The target is a DUF7793 domain-containing protein.

Target sequence: MKKIITKTAEFSLDKRGFLKIVFLNNTEDIDESEVNIHIKAAGEIAGYSKLAVLADVRLGSHSIDKKAKEMIATYNMKKAEAIIINSLAHRIIGNFYLKLSKRMNKNFPVKLFLNEKEAIQWLLTYV

Starting nanobody, numbered sequentially along the chain: DVQLVESGGGLVQPGGSLRLSCAASESSFSNYPYAWYRQGPGEQRELVAVITDDGDTEYADSVKGRFTISRDNAKNMVYLLMSNLRPEDTAVYYCNRLFRGPWGQGTQVTVSS

All structures and binding outcomes here are predictions, with no measurements behind them.

## Round 1: Y32

Q: Does the binder's Y32->L variant lose affinity for the target?

A: Yes, predicted affinity is lost. In CDR1, the tyrosine rests against target S63, I64 and D65, whereas leucine leaves the binder without a reliable modelled placement. This stretch may suit a broad ring with a polar tip. We keep the starting design.

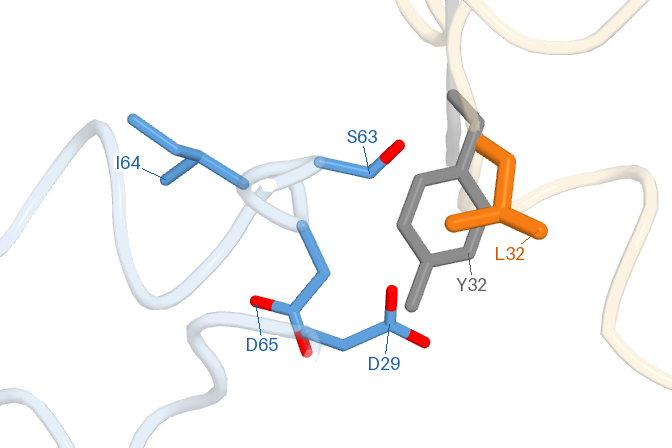
Y32->L beside target D29, S63, I64 and D65, with the old side chain gray, the new one orange and target residues blue. These views use one predicted model apiece and draw its polar contacts as dashes; the text follows the consensus of the predictions, so the two can differ.

## Round 2: T52

Q: Is T52->N in CDR2 an upgrade for binding?

A: Yes, it is a predicted upgrade. Asparagine keeps threonine's contact with target F96 and adds a hydrogen bond to target K69, probably because its amide reaches farther. Binder D54 loses its salt bridge to that lysine, while binder D56 gains one to target K99. N52 is carried forward.

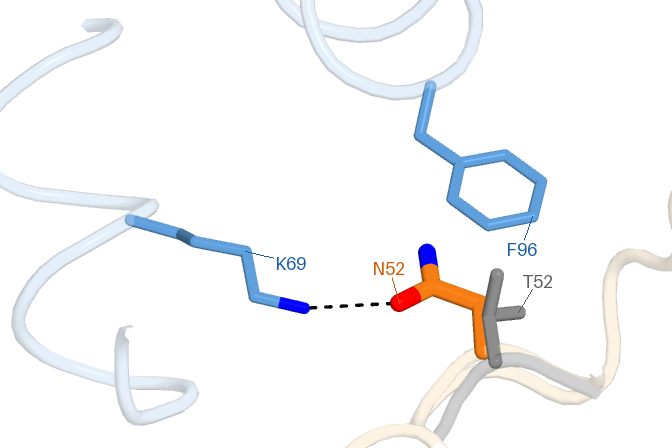
T52->N with target K69 and F96.

## Round 3: E58

Q: Judge E58->R in CDR2: does binding drop?

A: Yes, predicted binding drops. Both side chains lie against target I92 and F96, and binder L98 even gains a backbone hydrogen bond to target S63, so the contacts do not explain the loss. Perhaps a positive charge is unwelcome near this helix's basic residues. E58 stays.

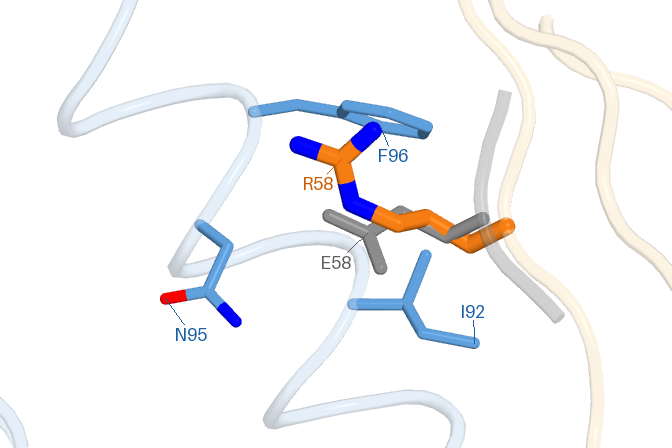
E58->R with target I92, N95 and F96.

## Round 4: N52

Q: Does the N52->P variant lose affinity?

A: Yes, predicted affinity falls steeply. Asparagine bonds to target K69 and touches target F96; with proline, no dependable complex emerges. Proline lacks the side-chain amide and constrains the backbone, so it may also distort CDR2. N52 stays.

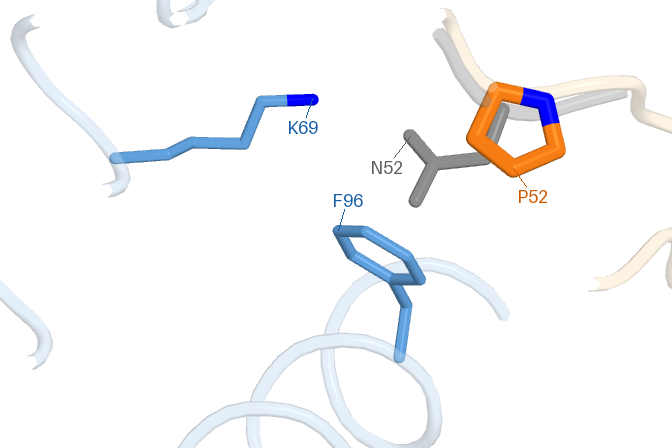
N52->P with target K69 and F96.

## Round 5: V50, E58 and F99

Q: Are V50->Y, E58->W and F99->I together an upgrade over the best design so far?

A: No, they are a predicted downgrade. In CDR2, Y50 adds target I93 to valine's partners, I92 and F96, while W58 keeps target I92 but trades F96 for L88. In CDR3, I99 retains target S61, A89 and H90, adding I93 and a backbone hydrogen bond to S61. These contacts do not explain the loss, and no single mutation can be blamed. None is kept.

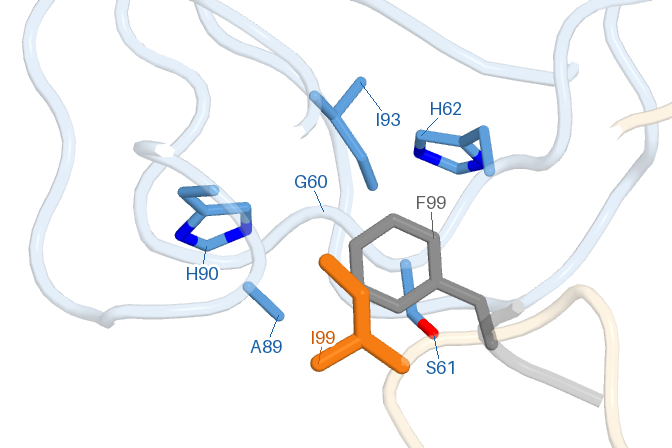
F99->I with target G60, S61, H62, A89, H90 and I93.

## Round 6: V50, L98 and F99

Q: Judge V50->Y, L98->F and F99->Y together: does binding drop?

A: Yes, computed binding drops sharply, and the binder's placement becomes uncertain. Beforehand, binder V50 meets target I92 and F96, binder L98 meets target I93, and binder F99 meets target S61, A89 and H90. Enlarging all three may overcrowd this helical face, though their effects cannot be separated. All are discarded.

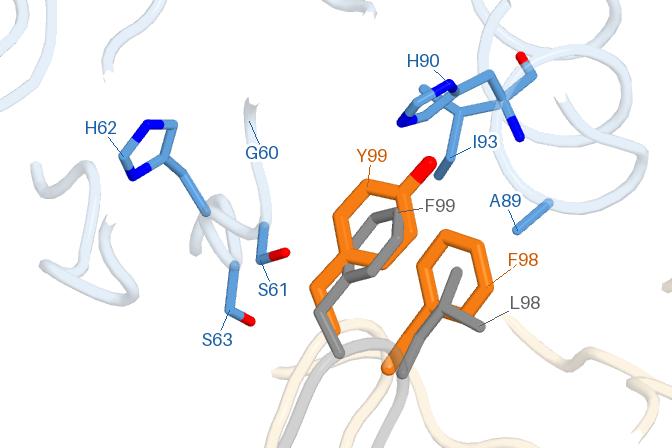
F99->Y and L98->F near target S61, A89, H90 and I93.

## Round 7: T57

Q: Does T57->G in CDR2 cost affinity?

A: No, the variant gains predicted affinity. Threonine and glycine both only graze target F96, so the contacts offer no explanation. Glycine's backbone freedom might let the loop settle more comfortably. G57 joins N52 in the best design so far.

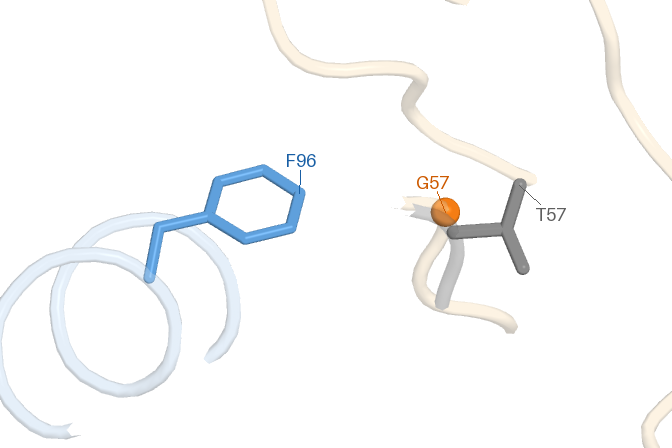
T57->G with target F96.

## Round 8: Y32, Y59 and R97

Q: Is the combination of Y32->H, Y59->F and R97->L an upgrade?

A: No, it is a large predicted downgrade. Where binder Y32 lies against target S63, I64 and D65, histidine only brushes target D29 and S63. Position 59 loses a faint contact with target I92, and uncharged L97 cannot replace arginine's salt bridge to target D29. The backbone hydrogen bond between binder N31 and target K66 also disappears. Any of these losses could contribute, and the mutations are dropped.

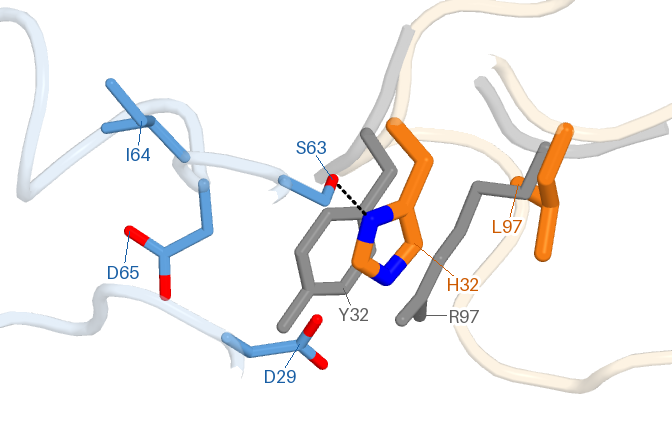
Y32->H and R97->L with target D29, S63, I64 and D65.

## Round 9: Y32, N52 and R100

Q: Does a variant with Y32->F, N52->Y and R100->H lose affinity?

A: Yes, the expected loss is large, and no trustworthy bound arrangement appears. The mutations remove the hydroxyl from the ring lying on target S63, I64 and D65, the amide bonded to target K69, and the arginine paired with target D29. Losing so much polar chemistry together may be the cause. We keep none of them.

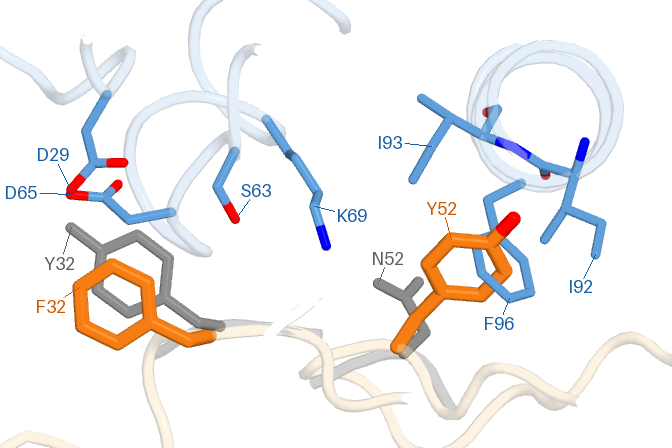
Y32->F and N52->Y, laid onto the earlier design's pose, near target S63, D65, K69 and F96.

## Round 10: N52, G57 and G101

Q: Judge N52->T, G57->T and G101->K together: does binding drop?

A: Yes, modelled binding drops a long way. Binder T52 keeps target F96 but loses the bond to target K69, and position 57 still only grazes F96. Neither residue at 101 contacts the target steadily, yet neighbouring binder R100 loses its salt bridge to target D29. Undoing two earlier gains probably matters, although the lysine may contribute. The set is rejected.

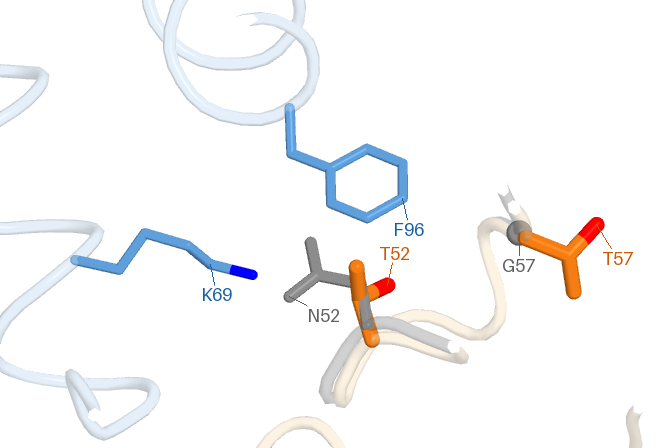
N52->T and G57->T with target K69 and F96.

## Round 11: R97

Q: Is R97->G in CDR3 an upgrade?

A: No, it is a severe predicted downgrade. Arginine forms a salt bridge with target D29, while glycine makes no lasting contact and the binder shifts on the target. Since this mutation comes alone, it suggests that the long, positive side chain helps anchor the complex. R97 stays.

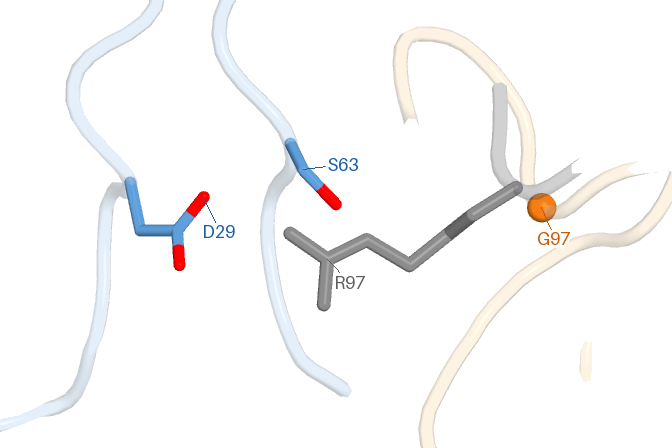
R97->G with target D29 and S63.

## Round 12: F99

Q: Judge F99->V in CDR3: does binding drop?

A: Yes, predicted binding drops heavily. The phenylalanine spans target S61 and H62 in a loop and A89 in a helix. Valine touches target S61 and I93, leaving A89 to binder L98. A small, branched side chain probably bridges loop and helix less well than a flat ring. F99 stays.

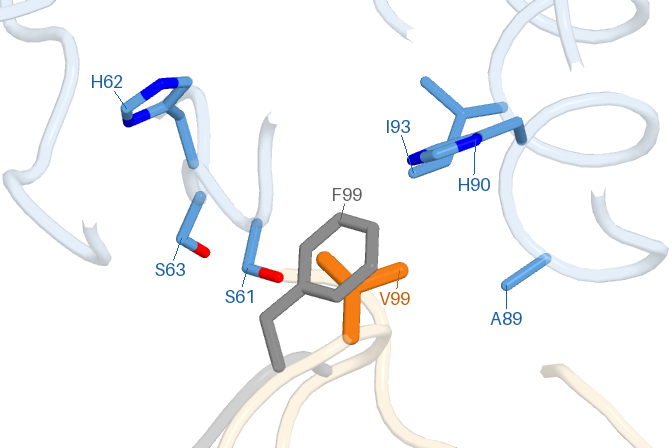
F99->V with target S61, H62, S63, A89, H90 and I93.

## Round 13: P33

Q: Does P33->Y in CDR1 cost affinity?

A: Yes, computed affinity is lost. Proline only skims target S63, I64 and K69, whereas tyrosine hydrogen-bonds to K69 and leans on target F96. However, binder N52 loses its own bond to K69, and binder Y32 loses target I64. The bulky ring may gain its contacts at its neighbours' expense. The mutation is not kept.

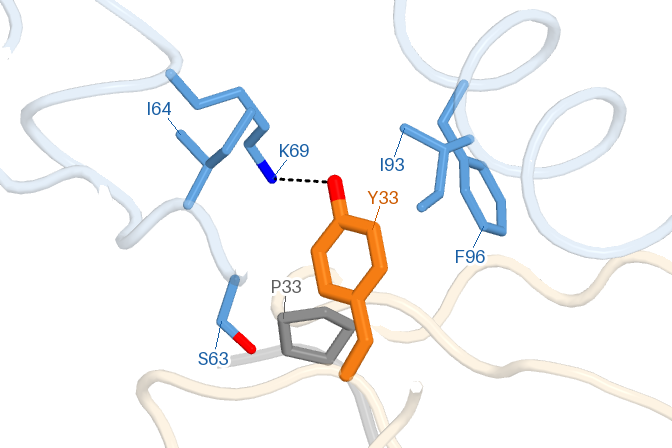
P33->Y with target S63, I64, K69, I93 and F96.

## Round 14: D53, D56 and E58

Q: Are D53->E, D56->G and E58->P together an upgrade?

A: No, they are a major predicted downgrade, with no convincing placement for the binder. Beforehand, binder D53 touches target K66 and pairs with target K69, while binder D56 and E58 both touch target F96 and pair with target K99. Removing two acids, lengthening another and introducing proline may upset both the charge and shape of CDR2. All three acids stay as they were.

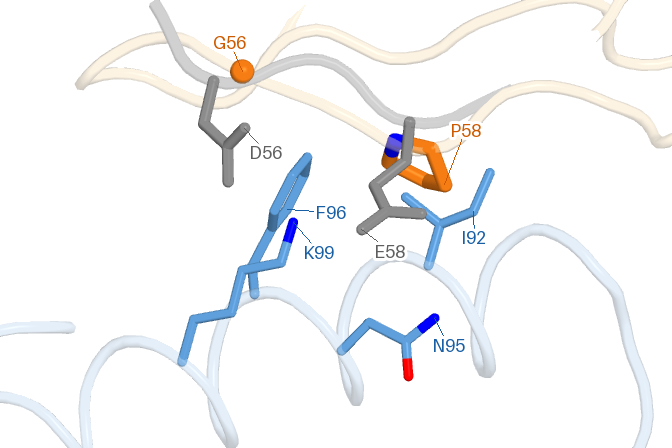
E58->P and D56->G, laid onto the earlier design's pose, with target I92, N95, F96 and K99.

## Round 15: N31, P33 and L98

Q: Judge N31->D, P33->D and L98->F together: does binding drop?

A: No, predicted binding climbs. Binder D31 preserves the backbone hydrogen bond to target K66, and binder D33 turns proline's glancing contact with target K69 into a salt bridge. Binder F98 keeps target I93 and also reaches A89. As in round 13, binder Y32 loses target I64 and binder N52 loses its bond to K69, but here the new charge pair and broader packing may compensate. No mutation can take sole credit, and all three are carried forward.

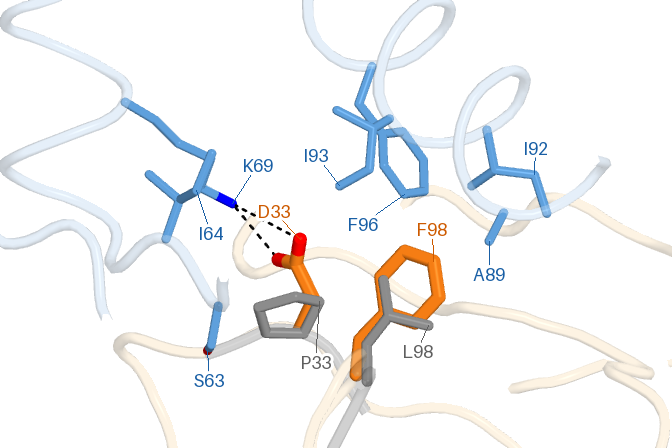
L98->F and P33->D near target S63, K69, A89 and I93.

## Round 16: S28, D54 and G101

Q: Does a variant with S28->N, D54->E and G101->T lose affinity?

A: No, predicted affinity is roughly preserved. Binder positions 28 and 101 have no steady target contact before or after, and either acid at 54 pairs with target R103. Binder R97 loses a hydrogen bond to target S63 with no evident net cost. The best design so far is unchanged.

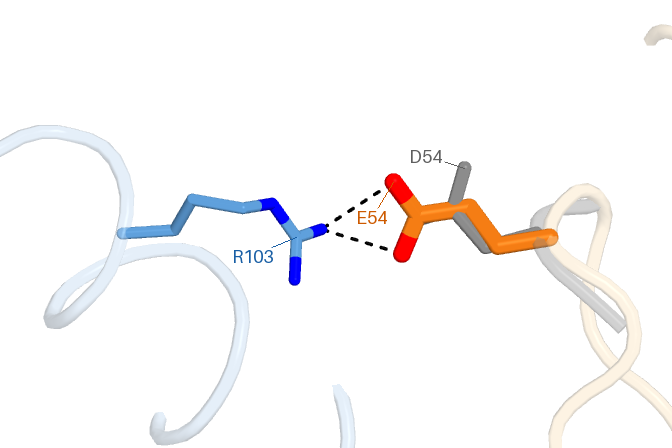
D54->E with target R103.

## What this target wants

The best design overall carries N31->D, P33->D, T52->N, T57->G and L98->F. It is predicted to bind far better than the start, with a confidently modelled interface.

Final sequence: DVQLVESGGGLVQPGGSLRLSCAASESSFSDYDYAWYRQGPGEQRELVAVINDDGDGEYADSVKGRFTISRDNAKNMVYLLMSNLRPEDTAVYYCNRFFRGPWGQGTQVTVSS

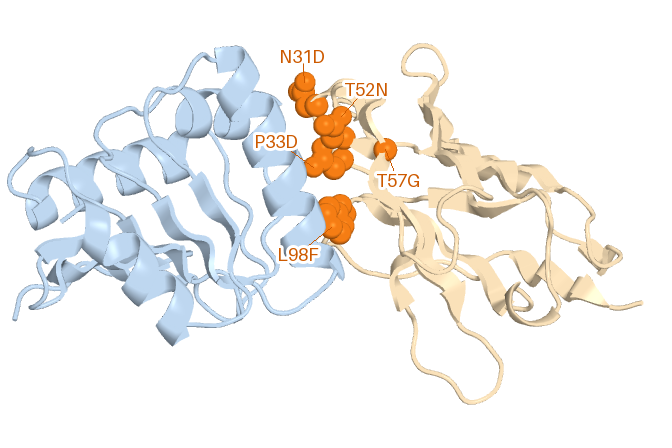
The final complex, with the target pale blue, the binder pale orange and side chains that differ from the start as orange spheres.

The predictions favor hydrophobic cover for target L88, A89, I92, I93 and F96, supplied by binder L47, V50, F98 and F99. Phenylalanine at 99 also reaches the target loop at S61 and H62. CDR1 is best served by tyrosine at 32, against target D65, and a backbone at 31 that bonds to target K66.

They also favor matching charges. Binder R97 and R100 pair with target D29, while binder acids meet basic target residues: D33 and D53 with K69, D54 with R103, and framework D61 with R91. In CDR2, the preferred pattern includes asparagine at 52, glycine at 57 and acids at 56 and 58.

In the binder, the predictions argue against removing R97, shrinking F99 to valine, reversing the charge at 58, or placing leucine at 32, tyrosine at 33 or proline at 52. Adding several large rings at once also fares poorly, even when it creates new contacts.